The target is the lipopolysaccharide export system protein LptA from Methylococcaceae.

Target sequence: MNKIKQGGNPKLSGLALLGLLAAAQPVPALDSDSKQPMYIESDTATYDEKKGETIYVGNVKATQGSLEVYGDKMTVYQKDNKTDKIIILGRPARLKQRPEGGDQDMHGTGQRADYFPETGILILYDKAVTWEGEDINISEHVVRSDRIEYDTRNSLYKAGNASTGSKRVHVTIQPKKEAEDSASPAP

Starting minibinder sequence: SNIYTEEEKAELRKMKDEAMKPFSEIHLILISDEIKKLSDEEIKELKKMMRELAKLIQELQAMIEQ

Structure prediction before any mutation:
């Protein structure tokens, strides 16, 4: 079976359909990261159609607009032709994103990241850290927790789950804030 | 189990990288709203292409590891 060495074989007709897809429907340009096309790169991939799972393994890089995520393994779960969630594992998994209108990148690390495309929420697990700017050591805001939730649509990271009616997630925020220095008259 | 030279492995990696591109592009279509514009038969054909590309990628990776 030497068909891999030769182009134009009938077994490669699936690649001709691929060319048709690229020509038929260009993805429109969107102005937010969550509306941009996603690109996923890795050393290898598997596709389990019965489970609705696509798995990327080795030097995984995923991008969506300015959002970049790196890990060792990424699993994309689909149900009824919709993406349910994406799980990225790494040592650590790493992310960065340029906040809309910002002049510095937000960075994050954790052993695992869960991304929910429908809401744009990303959750870092297990020794999770986020910071703003290139150098964590001089960042004004560094958050460390077992769990950090980040809203990729609004370019915000949050200490815990801001959803109404949800359990609160404990997050320790170390940077000092100046918001308490309001001059309120006492008695 | 070094069946291939380093030059041959470099060629296999290039072929794998070339297969990874259409694999991820088809996957993008299947996880986006573009899927709503496709018939059930077209969706089946895209999923078949993903299965074939995944098999090719796995075969190339196994050859590289030999």

Nothing here is measured in a lab: every structure and every effect on binding is a computer prediction.

## Candidate 1: Leu28Met

Leu28Met, in the binder's first helix, is predicted to strengthen binding. Leucine rests against Pro37 and Met38 in a target loop. Methionine keeps Met38 and trades Pro37 for Ile40 on the adjoining strand. Its longer, unbranched side chain probably adapts better to this hydrophobic patch. This candidate becomes the parent for the next swap.

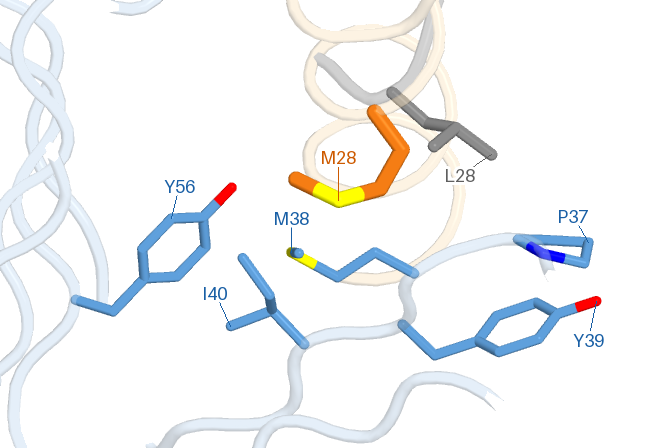
Leu28Met beside target Pro37, Met38, Tyr39, Ile40 and Tyr56, with the old side chain in gray, the new one in orange and target residues in blue. These views use one predicted model apiece and draw its polar contacts as dashes; the text follows the consensus of the predictions, so the two can differ.

## Candidate 2: Lys16Arg

With Lys16Arg, also in helix 1, the modelled interface improves. Both side chains lie against target Asp43 and hydrogen-bond to its backbone. The binder settles differently, however: its Gln58 gains a hydrogen bond to the backbone of target Ala45, and its Gln61 meets target Thr44. Arginine's broad, charged tip may hold the strand in a way that helps these other contacts form. Arg16 joins Met28 in the parent.

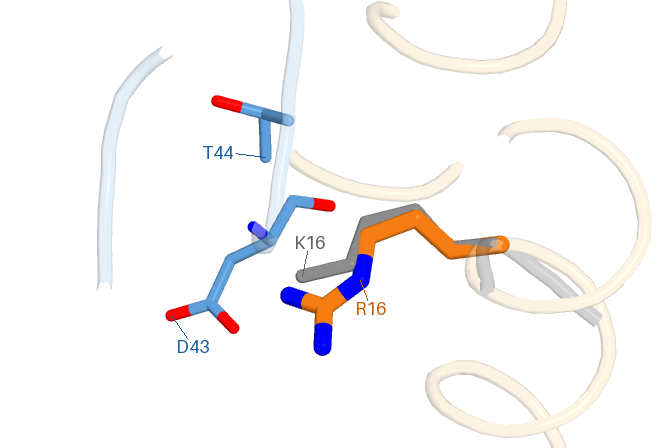
Lys16Arg near target Asp43 and Thr44, with the old binder laid onto the new pose.

## Candidate 3: Ile26Leu

Predicted binding is stronger with Ile26Leu. Neither residue at this helix 1 position makes lasting contact with the target, so the effect is probably indirect. As the binder repositions, its Ser24 and Met28 reach target Tyr39, and Met28 exchanges target Ile40 for Pro37. Binder Ile35 loses its hold on target Asn81. Leucine generally suits helices better than the beta-branched isoleucine, which may change how this one sits. The parent now carries Arg16, Leu26 and Met28.

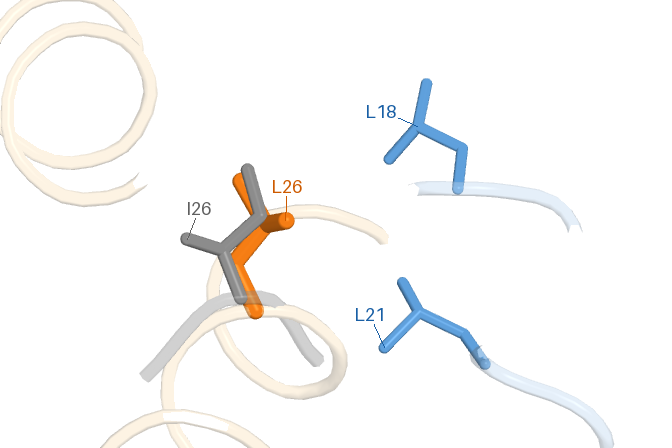
Ile26Leu, shown with target Leu18 and Leu21.

## Candidate 4: Gln58Ala

Gln58Ala, in helix 3, is predicted to destabilize the complex severely. Glutamine hydrogen-bonds to the backbone of target Ala45 and leans on Thr46, while alanine keeps neither contact. Losses spread to binder Ser24, Met28 and Leu30, the last giving up its backbone hydrogen bond to target Gln78. A long amide that can satisfy a strand's exposed backbone seems to steady the whole interface. The parent keeps Gln58.

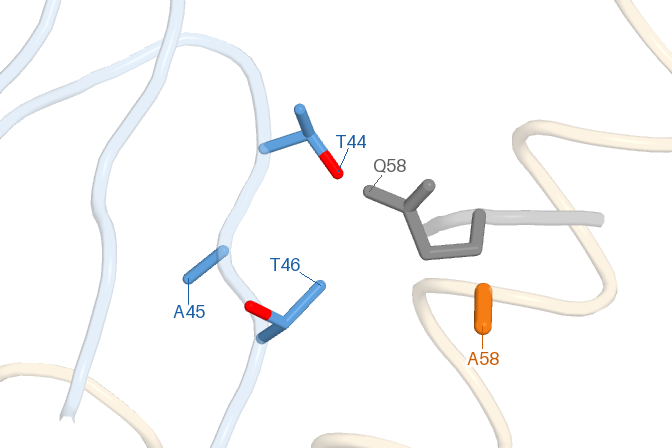
Gln58Ala next to target Thr44, Ala45 and Thr46.

## Candidate 5: Glu25Phe

Glu25Phe leaves predicted binding essentially unchanged. Glutamate at this helix 1 position only grazes target Tyr39, and phenylalanine does the same. Two aromatic rings can stack favorably, but these apparently overlap too little to matter. The swap is not carried forward.

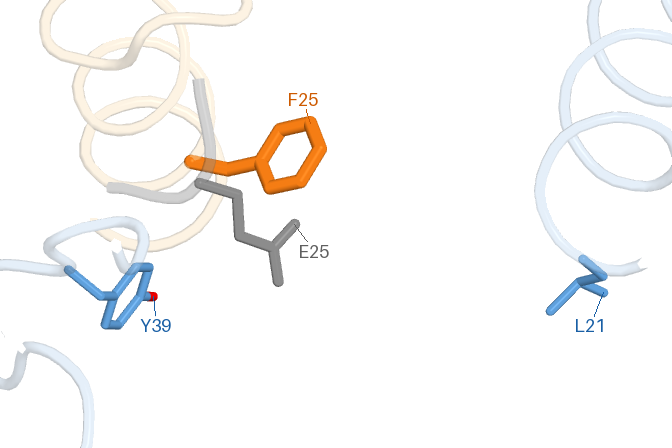
Glu25Phe with target Leu21 and Tyr39.

## Candidate 6: Ser39Asn

The modelled interface is about the same with Ser39Asn. This binder position lies in a loop, where neither serine nor asparagine engages the target. Both are small, polar and common in loops, which fits the neutral result. Ser39 stays.

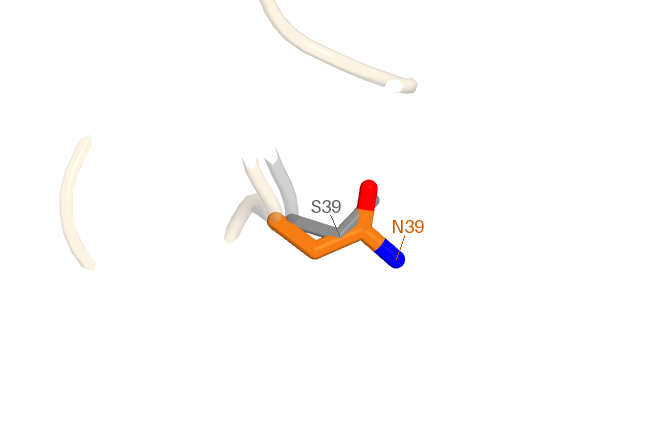
Ser39Asn, with the old binder laid onto the new pose and no target residue near enough to draw.

## Candidate 7: Met50Lys

Met50Lys, in helix 3, makes predicted binding much weaker. Methionine lies against the ring of target Tyr47. Lysine keeps that contact and adds a hydrogen bond to target Thr54, but the binder moves. Although its Ile35 regains target Asn81, its Met20, Ser24 and Leu30 lose contacts with target Asp43, Tyr39 and Gln78, respectively. One hydrogen bond probably cannot repay the cost of putting a polar tip where a hydrophobic side chain fits. The parent is unchanged.

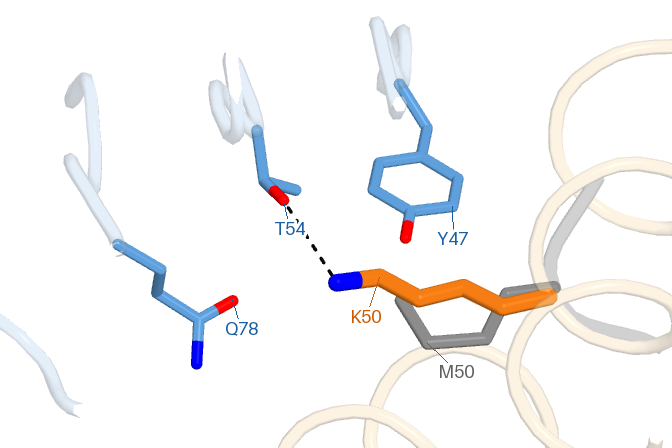
Met50Lys among target Tyr47, Thr54 and Gln78.

## Candidate 8: Ser24Asn

With Ser24Asn in helix 1, the modelled interface deteriorates sharply. Serine touches target Tyr39 and hydrogen-bonds to the backbone of Ile40. Asparagine keeps that bond, leans on Ile40 instead of Tyr39 and adds a bond to target Tyr56.

Further along, binder Arg16 trades its backbone hydrogen bond with target Asp43 for a salt bridge, and binder Met20 loses target Ser42 and Asp43. A new bond from binder Gln58 to target Thr46 does not compensate. The larger side chain may keep the helix from lying snugly along the strand. Ser24 is retained.

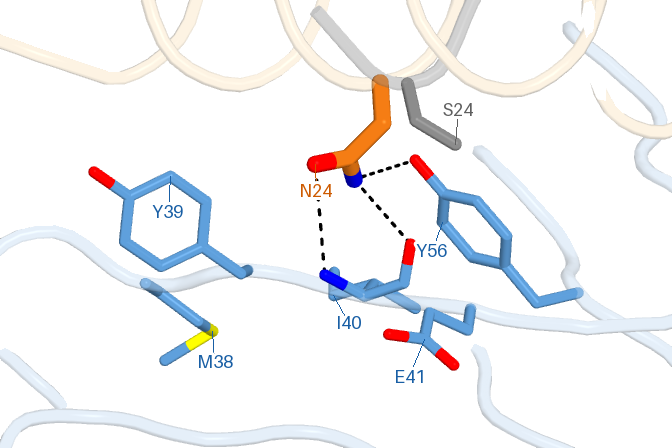
Ser24Asn beside target Met38, Tyr39, Ile40, Glu41 and Tyr56.

## Candidate 9: Arg16Gln

Arg16Gln is predicted to weaken binding. Glutamine preserves the hydrogen bond to the backbone of target Asp43 and adds one to Thr44, but no longer rests against Asp43. Binder Met28 picks up target Ile40, while binder Met20 loses target Asp43 and Ser24 loses both of its contacts. Since arginine also outperforms lysine in the predictions, its reach and broad tip may matter as well as its charge beside this acidic residue. The parent keeps Arg16.

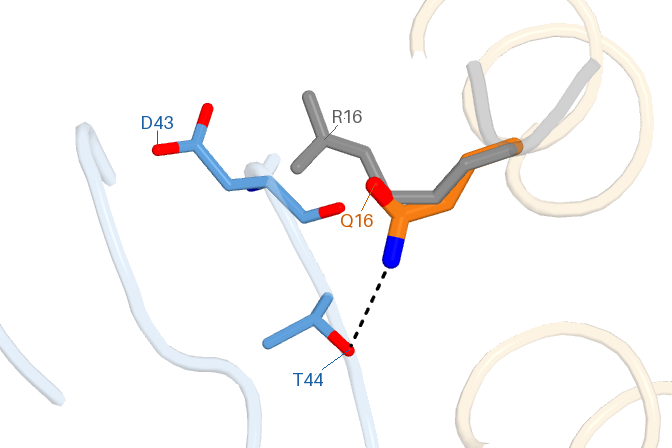
Arg16Gln facing target Asp43 and Thr44.

## Candidate 10: Met50Gln

Predicted binding is far weaker with Met50Gln. Methionine's contact is with target Tyr47, but the variant cannot be placed reliably, so glutamine's contacts are unknown. Glutamine is neutral and close to methionine in size. Together with the lysine result, this suggests that the trouble is polarity in general, not charge alone. Met50 remains.

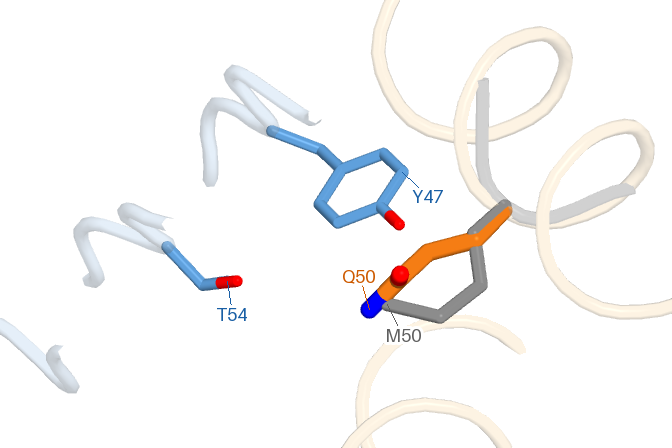
Met50Gln near target Tyr47 and Thr54, with the variant laid onto the earlier design's pose.

## Candidate 11: Phe23Val

Phe23Val, in helix 1, is predicted to weaken binding greatly. Phenylalanine covers target Ala45, Tyr47, Thr54 and Tyr56 across the face of the sheet, whereas valine merely brushes Ala45 and Tyr56. The binder shifts, gaining a few peripheral contacts but losing close fits against target Tyr39, Thr46 and Gln78. Valine is hydrophobic but probably too short to fill the space between the tyrosines. The swap is dropped.

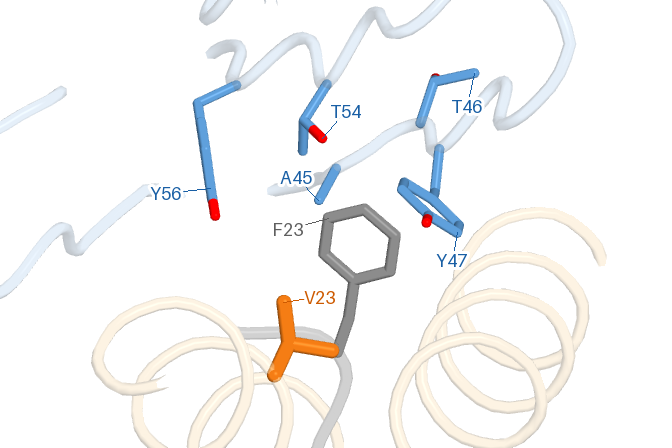
Phe23Val over target Ala45, Thr46, Tyr47, Thr54 and Tyr56.

## Candidate 12: Glu52Tyr

The modelled interface deteriorates with Glu52Tyr. Neither side chain at this helix 3 position holds a contact with the target, and the only loss is the distant one between binder Ser24 and target Tyr39. The contacts do not really explain this result. The parent keeps Glu52.

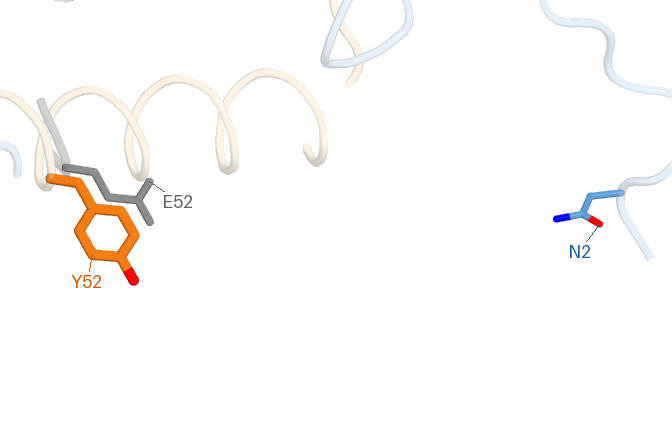
Glu52Tyr, shown with target Asn2.

## Candidate 13: Met20Gln

Met20Gln, in helix 1, is predicted to destabilize the complex badly. Methionine stretches along target Ser42, Asp43, Thr44 and Ala45 and reaches Tyr56. Glutamine instead turns toward target Glu41 and hydrogen-bonds to Ser42. The binder is displaced, with its Ser24 and Met28 leaving target Tyr39 and Met28 sliding from Pro37 to Ile40. The amide apparently finds a polar partner at the expense of a broad nonpolar fit. Met20 stays.

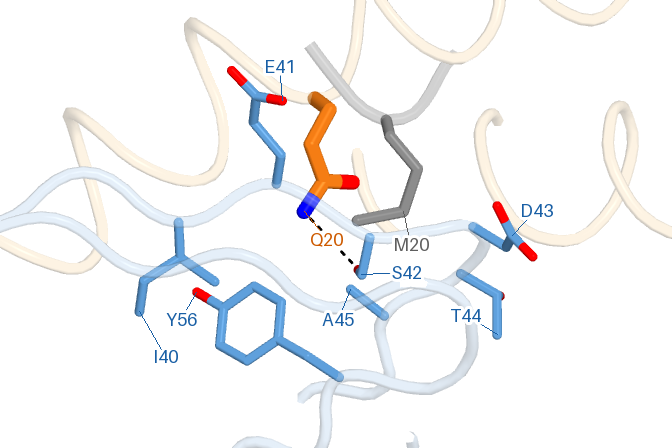
Met20Gln along target Ile40 through Ala45, with Tyr56.

## Candidate 14: Met49Arg

Met49Arg makes no appreciable difference to predicted binding. Neither methionine nor arginine engages the target from this helix 3 position, and only the contact between binder Met20 and target Ser42 is lost. Unlike its neighbor Met50, this residue can take a charge, presumably because it lies outside the interface. The swap is not adopted.

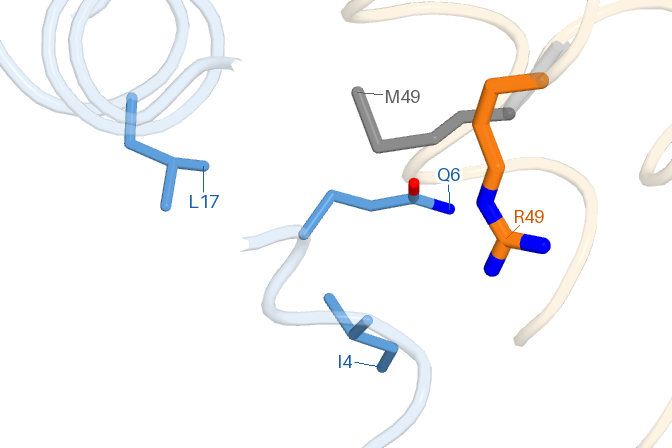
Met49Arg with target Ile4, Gln6 and Leu17.

## Candidate 15: Phe23Leu

With Phe23Leu, predicted binding falls steeply. Of the target surface that phenylalanine covers, leucine only skims Ala45. The binder moves, its Arg16 exchanges the backbone bond to target Asp43 for a salt bridge, and its Met20 and Met28 lose target Asp43 and Pro37, respectively. Leucine is larger than valine, yet it too seems unable to replace a flat ring beside target Tyr47 and Tyr56. Phe23 is kept.

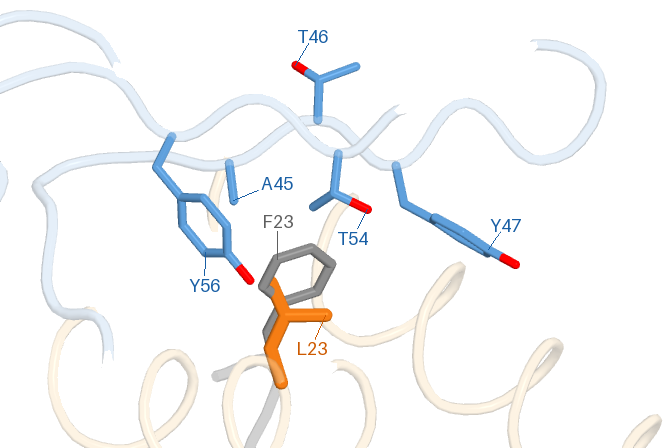
Phe23Leu against target Ala45, Thr46, Tyr47, Thr54 and Tyr56.

## Candidate 16: Phe23Trp

Phe23Trp is predicted to weaken binding drastically. No trustworthy arrangement of the complex emerges, so tryptophan's contacts cannot be read. Its double ring may be too bulky for the space that phenylalanine fills between the target's tyrosines. With valine and leucine also faring poorly, the site appears to select for size and shape together. The parent is unchanged.

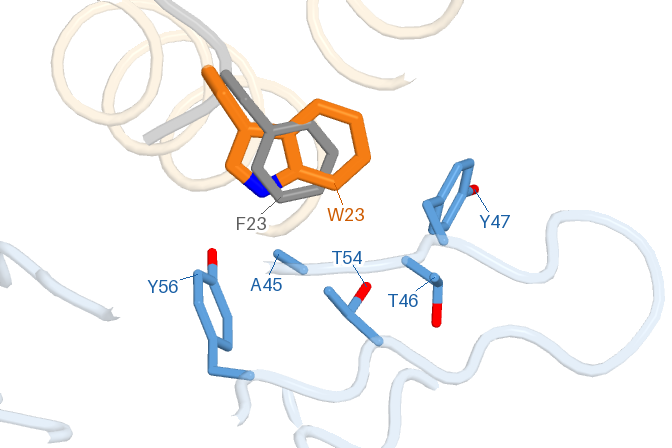
Phe23Trp with target Ala45, Thr46, Tyr47, Thr54 and Tyr56.

## Candidate 17: Glu42Gln

Predicted binding holds about level with Glu42Gln. The swap removes a negative charge from helix 3 while preserving the side chain's shape. Neither residue has a lasting partner on the target, so that charge probably contributes little. Glu42 stays.

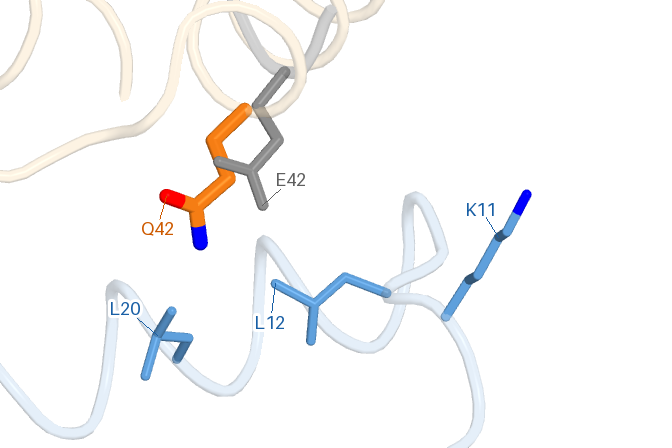
Glu42Gln, shown with target Lys11, Leu12 and Leu20.

## Candidate 18: Ile35Arg

Ile35Arg, in helix 2, yields weaker predicted binding. Isoleucine makes only glancing contact with Asn81 in a target loop, while arginine lies against it and forms a hydrogen bond. The binder shifts, though, so that its Ser24 and Met28 lose target Tyr39 and Met28 moves from Pro37 to Ile40. The gain at the rim seems to cost helix 1 its fit, and the swap is set aside.

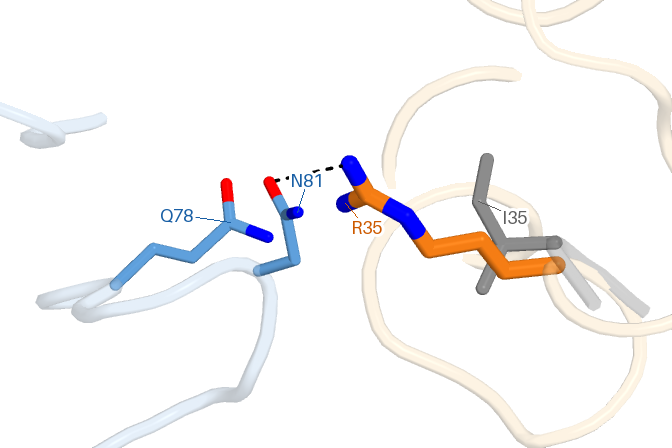
Ile35Arg near target Gln78 and Asn81.

## What the target wants

The best design overall is candidate 3, carrying Lys16Arg/Ile26Leu/Leu28Met. It is predicted to bind much more strongly than the starting design, and its interface is modelled with confidence.

Final sequence: SNIYTEEEKAELRKMRDEAMKPFSELHMILISDEIKKLSDEEIKELKKMMRELAKLIQELQAMIEQ

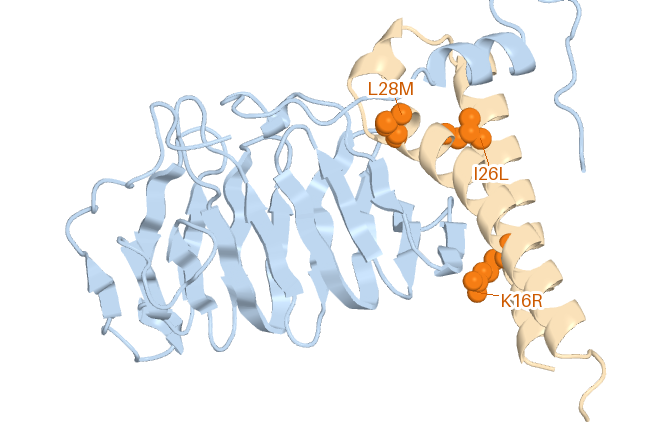
The final complex, with the target in pale blue, the binder in pale orange and the side chains that differ from the start as orange spheres.

The predictions favor a binder whose first and third helices lay closely fitted hydrophobic side chains on LptA's strands. Phenylalanine at binder position 23 spans target Ala45, Tyr47, Thr54 and Tyr56, and neither smaller aliphatic residues nor tryptophan can stand in for it. Methionine is preferred at 20 along target Ser42 to Ala45, at 50 against Tyr47, and at 28 over Pro37 to Tyr39. Leucine at 26 seems to help indirectly.

The favored polar residues grip the target's backbone: arginine at 16 reaches Asp43, a small serine at 24 reaches Ile40, and glutamine at 58 reaches Ala45. The model also shows binder His27 bonding to target Thr54 and Tyr56, Leu30 and Ile31 against target Gln78, and Lys47 and Arg51 beside target Tyr47 and Glu49, although none of these is varied here.

The predictions argue against polar replacements at 20 and 50, a larger side chain at 24, and shorter ones at 16 and 58. An added hydrogen bond, as at 24, 35 or 50, brings no predicted benefit when other contacts are lost with it. The swaps tried at 25, 39, 42 and 49 are tolerated without gain, but tyrosine at 52 shows that even a position outside the interface can weaken predicted binding.